Client: The target is a discoidin domain-containing protein from the Bacillus cereus group, and the binder is an antibody Fv. How does the starting design sit on it?

Target: MKVSTNSEESSQVEDLASHAIDGNPDTLWHSKWSEQNQYPYSLTLEMDEMQTITQVAYLPRQDSEENGRILQYNIYTSVDGLTFEKVSSGTWENNSDKKTATFAPVSAKYVKLAVLNGVNGFASAAEVDILGY

Starting design: VH: DVQLQESGPSLVKPSQTLSLTCSVTGDSVSKRFWSWIRKFPGNRLEYMGFVSYRGIGVYNPSLKSRISITRDTSKNQYYLDLNSVTTEDTATYYCANMNLVYWGQGTLVTVSA VL: DIVLTQSPATLSVTPGNSVSLSCRASQSIGTSLHWYQQKSHESPRLLIKYASTLESGIPSRFSGSGSGTDFTLSINSVETEDFGMYFCQQSIQQPFTFGGGTKLEIK

Co-folded model of the target and the binder:
């Protein structure tokens, strides 16, 4: 699985988008904080092959910091990486508990987690997982 | 039980650099983002900027050419430097955490000939 | 920058009465709006976070509501300790900005 983003803090290797899919809750993706920036932010996950999916799971940062905890989101899917369709939208509570977005089964190769609001104007994720059949 | 306390001069002359220190107890300066805010006469609050957990300062564009926010993790302190001050920089200066929950007591800095 | 406009500028109230303070944003900020109290010679004190969540240790007579561009702080049965300045602040984007404040004073 591959990931890309429109915003990450790249001044050091510790906040890269790849940390959201590395299976390590102690690493994280963080949106760029070294410059002024604004929503939306996104992570786009490319699966190895087309899958039928039903859920995206989001694990917030597990350190003692709150910056970038996702509060408002959209989930998009795509078969070709070019045309994206929204399959879910919602809000999540401001805490470190694992969050989920569940939606009707869809066949996709790409999933985009779009962040419309987060703590202090940022976005961050310890893990983002795609679940399905 | 995070506590912050500002220190520095109360009087600065025009064209000089205003320099303030925030001393932090109950938390580590190296682990958080830390802010400076000021309140002008007439109760207008301005967010000045922050220093990141990597020691990089990020500033309000209105101040970016004059402001520096730095830290010393061995002293558990962070600092505000504001260059080329004028009487319009007279304000009460606060240090605070990024969430703006924990604030210092504030220090009035007057810029006067 | 996002401009927050507070009204009224001054609100005179007899203790025991209830009041509402308004904050209006120049663009949608979702629920990323926070309310602070500042009494004379004190630092700001967080009252309400994310439009409606009461901060720990704040009396239940304080409440907040709103989303998007229009927000309200309500104080039910104002007490003498409540007089002072009230500010709203947005956190949806940098730089953070504050409203111009509402002064709550005894009638």
């Amino acid at each position: 699985m591959k990931v890309s983003t429109n915003s990450e803090e790249s001044s050091q290797v510790e906040d890269l988008a790849s940390h959201a899919i590395d299976g390590n809750p102690d690493t994280l993706w963080h949106s760029k904080w070294s410059e002024q920036n604004q929503y939306p932010y996104s992570l786009t996950l490319e699966m190895d092959e087309m899958q039928t999916i039903t859920q995206v799971a989001y694990l917030p940062r597990q350190d003692s910091e709150e910056n970038g905890r996702i509060l408002q989101y959209n989930i998009y899917t795509s078969v070709d990486g070019l045309t994206f369709e929204k399959v879910s939208s919602g809000t999540w509570e401001n805490n470190s508990d694992k969050k989920t977005a569940t939606f009707a089964p869809v066949s996709a190769k790409y999933v985009k987690l779009a962040v419309l609001n987060g703590v202090n104007g940022f976005a961050s994720a310890a893990e983002v997982d795609i679940l399905g059949y | 039980d995070v506590q912050l306390q500002e220190s520095g001069p109360s009087l600065v002359k025009p064209s000089q650099t205003l320099s303030l220190t925030c001393s932090v107890t109950g938390d580590s300066v190296s682990k958080r983002f830390w802010s400076w805010i000021r309140k002008f006469p007439g109760n207008r609050l301005e967010y000045m900027g922050f220093v990141s957990y990597r020691g990089i300062g990020v500033y309000n564009p209105s101040l970016k050419s004059r402001i520096s926010i730095t830290r010393d993790t061995s002293k558990n302190q962070y600092y505000l430097d504001l260059n080329s001050v004028t009487t319009e920089d007279t304000a009460t200066y606060y240090c605070a955490n990024m969430n703006l929950v924990y604030w210092g007591q504030g220090t009035l800095v007057t810029v006067s000939a | 920058d996002i401009v927050l406009t507070q009204s009224p500028a001054t609100l005179s109230v007899t203790p025991g009465n209830s009041v509402s303070l308004s904050c209006r944003a120049s663009q949608s900020i979702g629920t990323s709006l926070h309310w602070y109290q500042q009494k004379s010679h004190e630092s700001p004190r967080l009252l309400i976070k994310y439009a409606s969540t009461l901060e720990s240790g704040i009396p239940s007579r304080f409440s907040g509501s709103g989303s998007g561009t229009d927000f309200t702080l309500s104080i039910n049965s104002v007490e003498t300790e409540d007089f002072g300045m009230y500010f709203c602040q947005q956190s949806i984007q940098q730089p953070f900005t504050f409203g111009g404040g509402t002064k709550l004073e005894i009638k």

Consultant: All structures and binding outcomes here are computed, not measured. With each chain numbered sequentially, heavy-chain CDR-H1 and CDR-H2 gather around target W33, and CDR-H2 also reaches the acidic E14 and D15. CDR-H3 and light-chain CDR-L3 meet the target's N120–F122 loop, while CDR-L1 and CDR-L2 touch N117 and L71.

Client: What does heavy-chain R54→Y do in the first round?

Consultant: It is predicted to improve binding greatly, and becomes the baseline. The CDR-H2 arginine forms salt bridges with target E14 and D15. Tyrosine gives those up, but lies against target Q12, E14, D15 and W33 and hydrogen-bonds to D15. Heavy-chain Y53 switches its hydrogen bond from target D15 to R61. A ring with a polar tip seems to suit this patch better than a flexible, charged side chain.

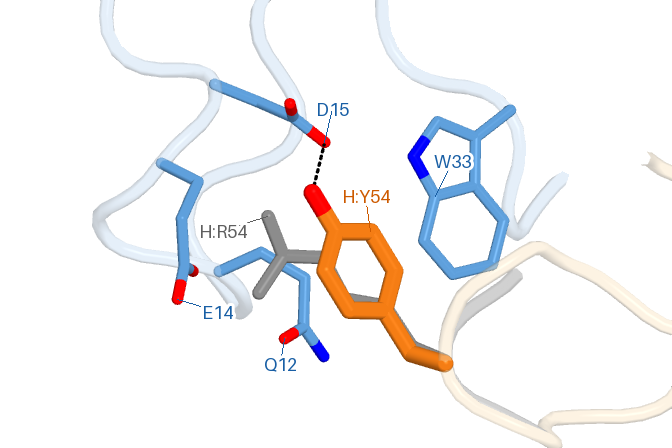
Heavy-chain R54→Y beside target Q12, E14, D15 and W33, with the old side chain gray, the new one orange and the target's residues blue. Here and below, any dashes link polar atoms that lie close in one sampled model; only those that persist from model to model count as bonds in the text.

Client: And light-chain G30→Y/I92→Y?

Consultant: The pair is predicted to improve binding, so both carry forward. In CDR-L1, glycine makes no lasting contact, whereas tyrosine reaches target Q72, L116 and N117. In CDR-L3, Y92 keeps isoleucine's contact with target Y39 and adds N117. The rings probably cover surface left open before, though their contributions cannot be separated.

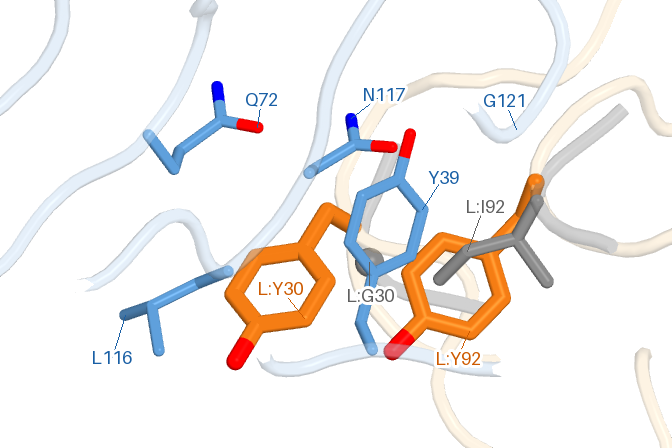
Light-chain G30→Y/I92→Y with target Y39, Q72, L116 and N117.

Client: How about heavy-chain M98→F with light-chain Q93→R?

Consultant: Predicted binding is about the same, and the baseline stays. In CDR-H3, phenylalanine keeps methionine's contacts with target N120 and F122 and adds N67. Light-chain R93 hydrogen-bonds to target Q38, as glutamine does, and also rests against it. The extra contact brings no evident gain.

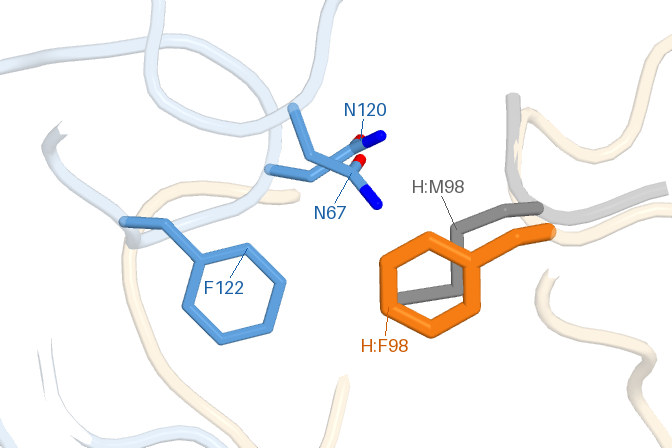
Heavy-chain M98→F near target N67, N120 and F122.

Client: What comes of heavy-chain S52→A?

Consultant: It leaves predicted binding essentially unchanged and is not kept. Either small residue sits against target W33, so the serine hydroxyl looks dispensable. Nearby, heavy-chain Y53 and Y54 lose their hydrogen bonds to target R61 and D15, perhaps offset by new packing along CDR-H2.

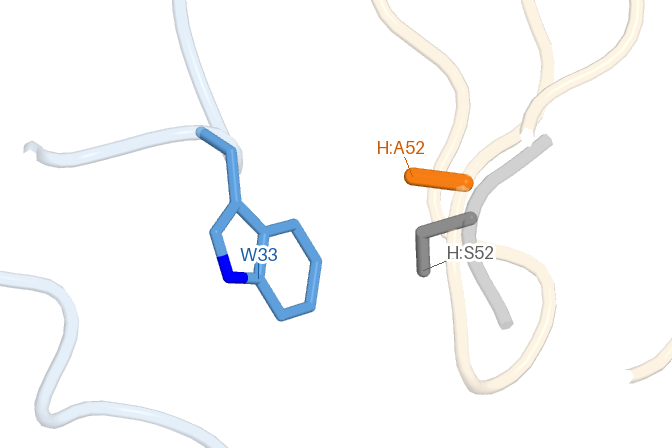
Heavy-chain S52→A next to target W33.

Client: And heavy-chain K31→R?

Consultant: No real change in binding is predicted, so lysine stays. Both basic side chains only graze target E65, probably leaving this CDR-H1 position too peripheral for the swap to matter.

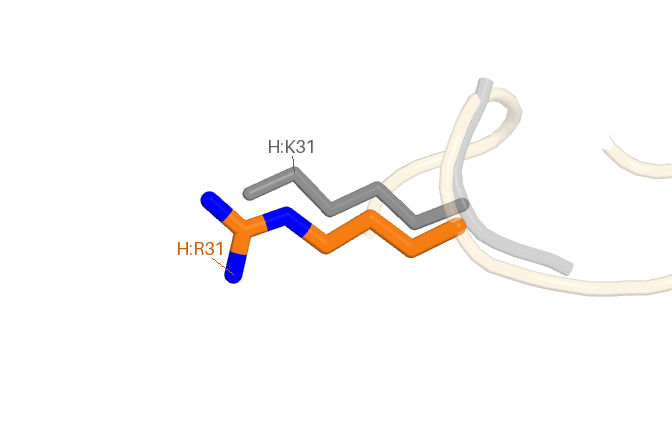
Heavy-chain K31→R, with no target residue close enough to be drawn.

Client: What about heavy-chain F33→W with light-chain Y30→F?

Consultant: This is predicted to improve binding and becomes the baseline. Heavy-chain tryptophan meets target W33 and F122 as phenylalanine does, but offers those aromatics a broader face. Heavy-chain F50 also gains contact with target F122, and heavy-chain Y53 with E65. Light-chain F30 retains target Q72, L116 and N117, suggesting the hydroxyl is unnecessary there. Neither mutation can take the credit alone.

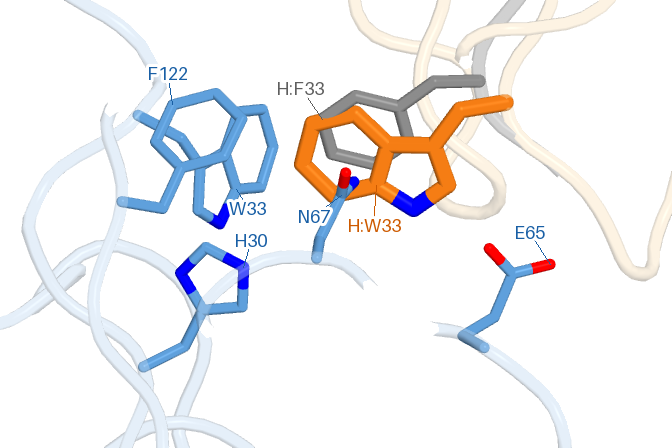
Heavy-chain F33→W among target H30, W33, E65, N67 and F122.

Client: How does heavy-chain Y54→F/N99→T fare?

Consultant: It is predicted to impair binding severely, and is dropped. Without the hydroxyl, F54 cannot hydrogen-bond to target D15, and it leaves Q12 and E14, touching only V13 and W33. In CDR-H3, threonine loses asparagine's hydrogen bond to target N120 and meets E66 instead. Either lost polar anchor could be responsible.

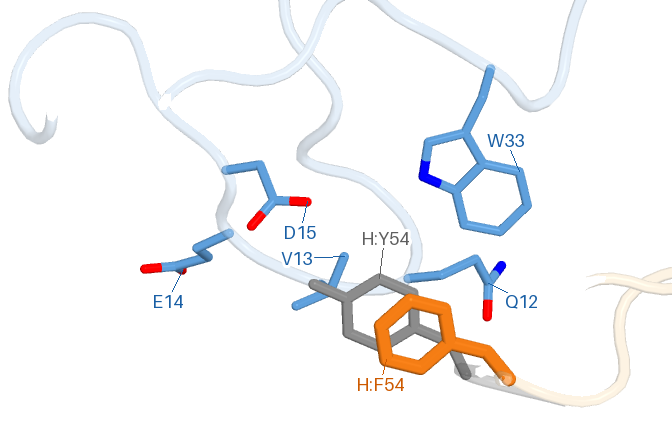
Heavy-chain Y54→F beside target Q12, V13, E14, D15 and W33.

Client: And heavy-chain W33→F/Y54→K?

Consultant: Together they are predicted to impair binding, so the baseline holds. Lysine forms a salt bridge with target E14 but loses D15. The smaller ring at heavy-chain 33 still touches target W33 and F122, while heavy-chain Y53 lets go of R61 and E65. As with the starting arginine, charge pairing seems a poor substitute for tyrosine, although the ring change may share the blame.

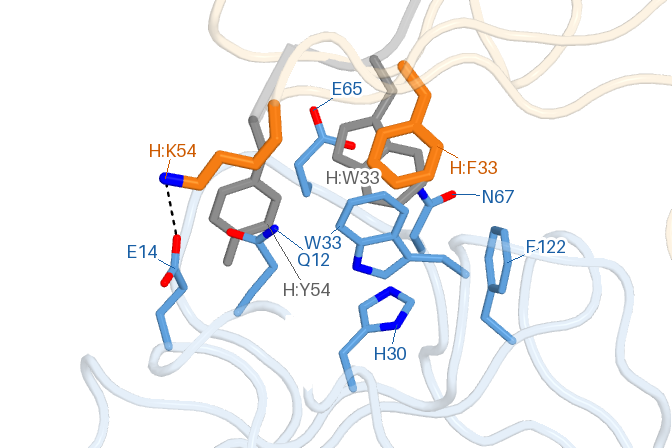
Heavy-chain W33→F/Y54→K with target Q12, E14, W33 and F122.

Client: What happens with light-chain F30→Q/Y92→I?

Consultant: The combination is predicted to impair binding and is set aside. Glutamine hydrogen-bonds to the backbone of target L116 and still touches N117, but loses Q72. Isoleucine keeps target Y39 without N117, and light-chain Q94 loses a hydrogen bond to the target N120 backbone. The new bond apparently cannot make up for the reduced coverage.

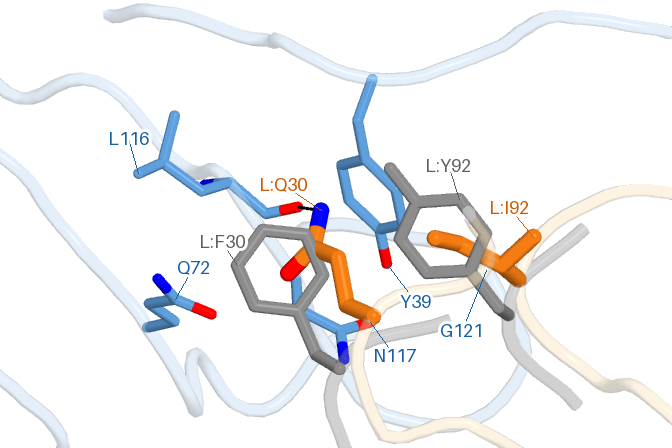
Light-chain F30→Q/Y92→I with target Y39, Q72, L116 and N117.

Client: And light-chain Y92→N/F96→Y?

Consultant: Binding is predicted to stay about level, and neither is adopted. Asparagine still touches target Y39 and hydrogen-bonds to N117. Light-chain Y96 keeps phenylalanine's packing on target N120 and bonds to its backbone, while light-chain Q94 loses its own bond there. Position 92 may need to engage N117 more than it needs a ring, unless Y96 is masking a cost.

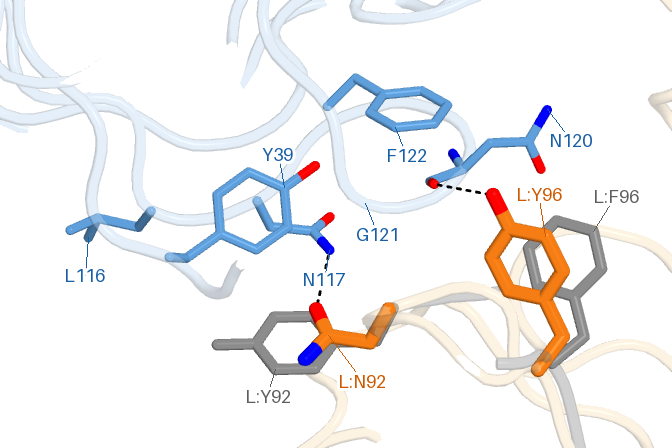
Light-chain Y92→N/F96→Y near target Y39, N117 and N120.

Client: What does light-chain S91→A/P95→L do?

Consultant: It makes little difference to predicted binding, so the baseline stands. Position 91 bonds to target G121 backbone to backbone, which alanine does too. Leucine packs against target Q36 and bonds to it through its backbone, where proline only brushes it. Losses elsewhere, including heavy-chain F50 on target F122 and heavy-chain M98 on N120, may cancel that out.

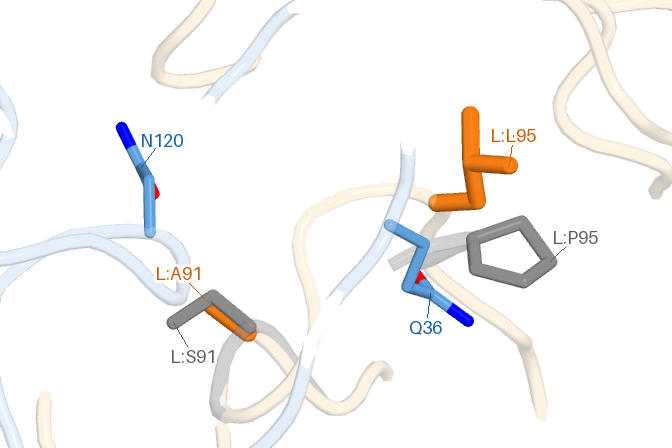
Light-chain S91→A/P95→L near target Q36 and N120.

Client: How about heavy-chain Y54→K with light-chain F30→V?

Consultant: This round is predicted to impair binding and is not kept. Here lysine forms no salt bridge and touches only target V13, abandoning tyrosine's whole patch. Valine reaches target N117 but not Q72 or L116, presumably being too short. Both sites lose a ring and its contacts, so either could explain the decline.

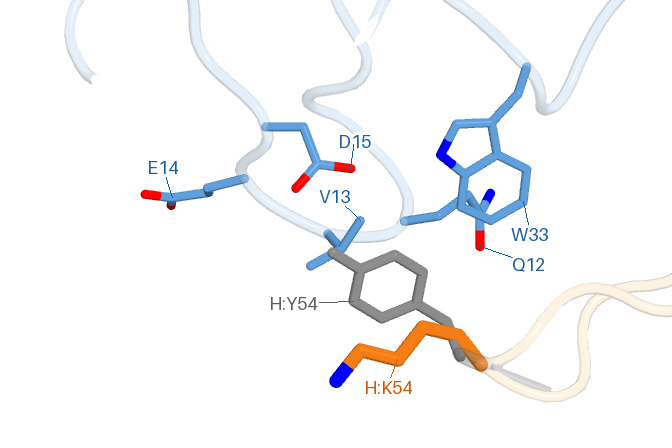
Heavy-chain Y54→K beside target Q12, V13, E14, D15 and W33.

Client: And heavy-chain I56→L with light-chain Y92→I?

Consultant: They are predicted to impair binding sharply, and both are dropped. In CDR-H2, leucine touches target W33 just as isoleucine does. Light-chain I92 again lacks target N117, and light-chain Q94 again loses N120. Heavy-chain F50 and Y53 also slip off target F122 and E65. Leucine's different branching may disturb the fit, but the contacts do not fully explain so large a fall.

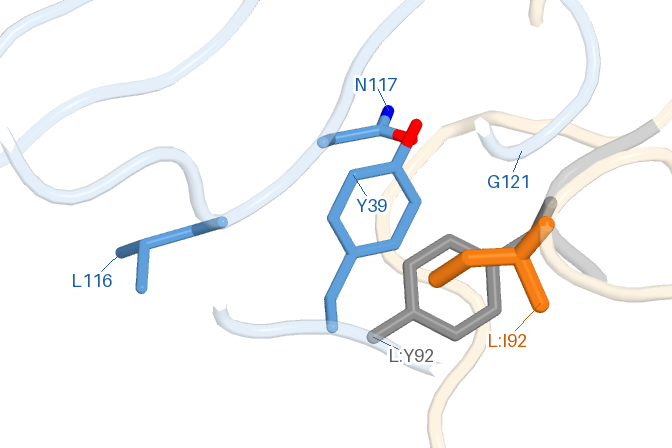
Light-chain Y92→I with target Y39, L116, N117 and G121.

Client: What of heavy-chain S52→K/Y53→E?

Consultant: That pair is predicted to impair binding heavily, leaving the baseline in place. Lysine still touches target W33, but glutamate makes no lasting contact, losing tyrosine's bond to R61 and packing on E65. Heavy-chain Y54 also leaves target Q12 and E14. Plausibly the long lysine crowds the loop, or target D63 and E65 repel the glutamate.

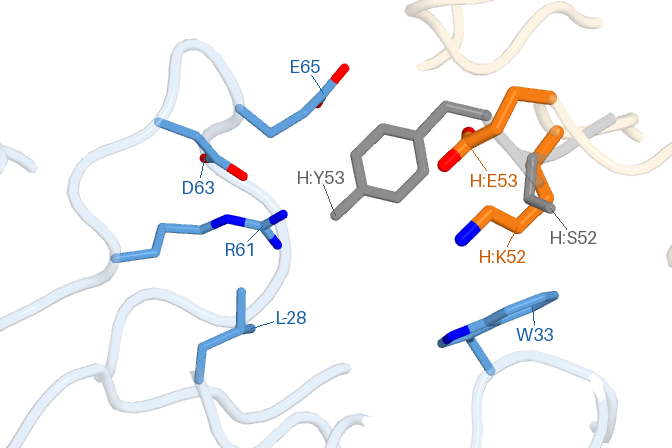
Heavy-chain S52→K/Y53→E among target W33, R61, D63 and E65.

Client: And light-chain S91→L/F96→I?

Consultant: These are predicted to impair binding markedly, and are not adopted. Leucine keeps the backbone bond to target G121 and adds one to N120, but isoleucine scarcely reaches N120, against which phenylalanine rests. Light-chain Q94 loses its bond to target Q36, while the heavy chain gains contacts at E65 and E66. Added bulk at 91 or the missing ring at 96 may shift how the antibody sits.

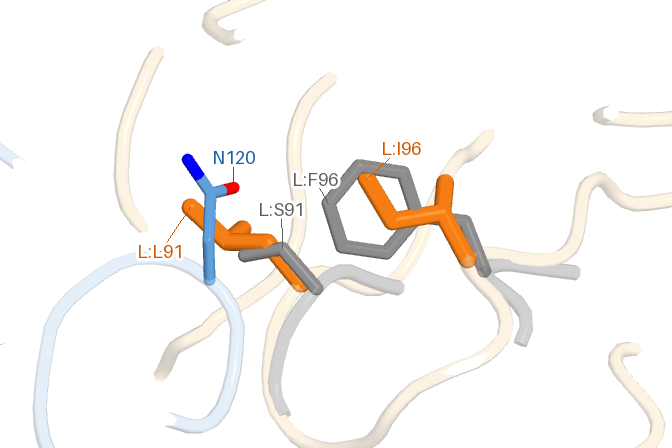
Light-chain S91→L/F96→I next to target N120.

Client: Which design comes out best overall?

Consultant: The baseline from round six, carrying heavy-chain F33→W/R54→Y and light-chain G30→F/I92→Y. It is predicted to bind far better than the start, with a confidently modelled interface.

Final design: VH: DVQLQESGPSLVKPSQTLSLTCSVTGDSVSKRWWSWIRKFPGNRLEYMGFVSYYGIGVYNPSLKSRISITRDTSKNQYYLDLNSVTTEDTATYYCANMNLVYWGQGTLVTVSA VL: DIVLTQSPATLSVTPGNSVSLSCRASQSIFTSLHWYQQKSHESPRLLIKYASTLESGIPSRFSGSGSGTDFTLSINSVETEDFGMYFCQQSYQQPFTFGGGTKLEIK

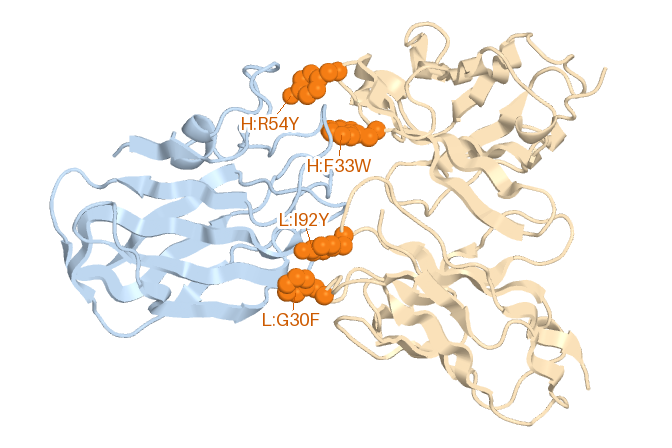
The whole final complex, with the target pale blue, the binder pale orange and the side chains that differ from the start as orange spheres.

Client: So what does this target want from a binder?

Consultant: The predictions favor broad aromatic coverage with well-placed hydrogen bonds. The clearest preference is tyrosine at heavy-chain 54, spanning target Q12, E14, D15 and W33. Evidence from paired mutations also supports heavy-chain W33 against target W33 and F122, heavy-chain Y53 toward R61 and E65, and heavy-chain N99 bonding to N120.

On the light chain, they favor a ring at 30 over target Q72, L116 and N117, a residue at 92 that engages both Y39 and N117, such as tyrosine or perhaps asparagine, and a ring at 96 against N120. Heavy-chain 52 and light-chain 91 seem best kept small, and heavy-chain 56 is safest as isoleucine.

They argue against a positive charge at heavy-chain 54 despite its acidic neighbours, glutamate at heavy-chain 53, and isoleucine at light-chain 92. Extra contacts alone do not ensure better predicted binding.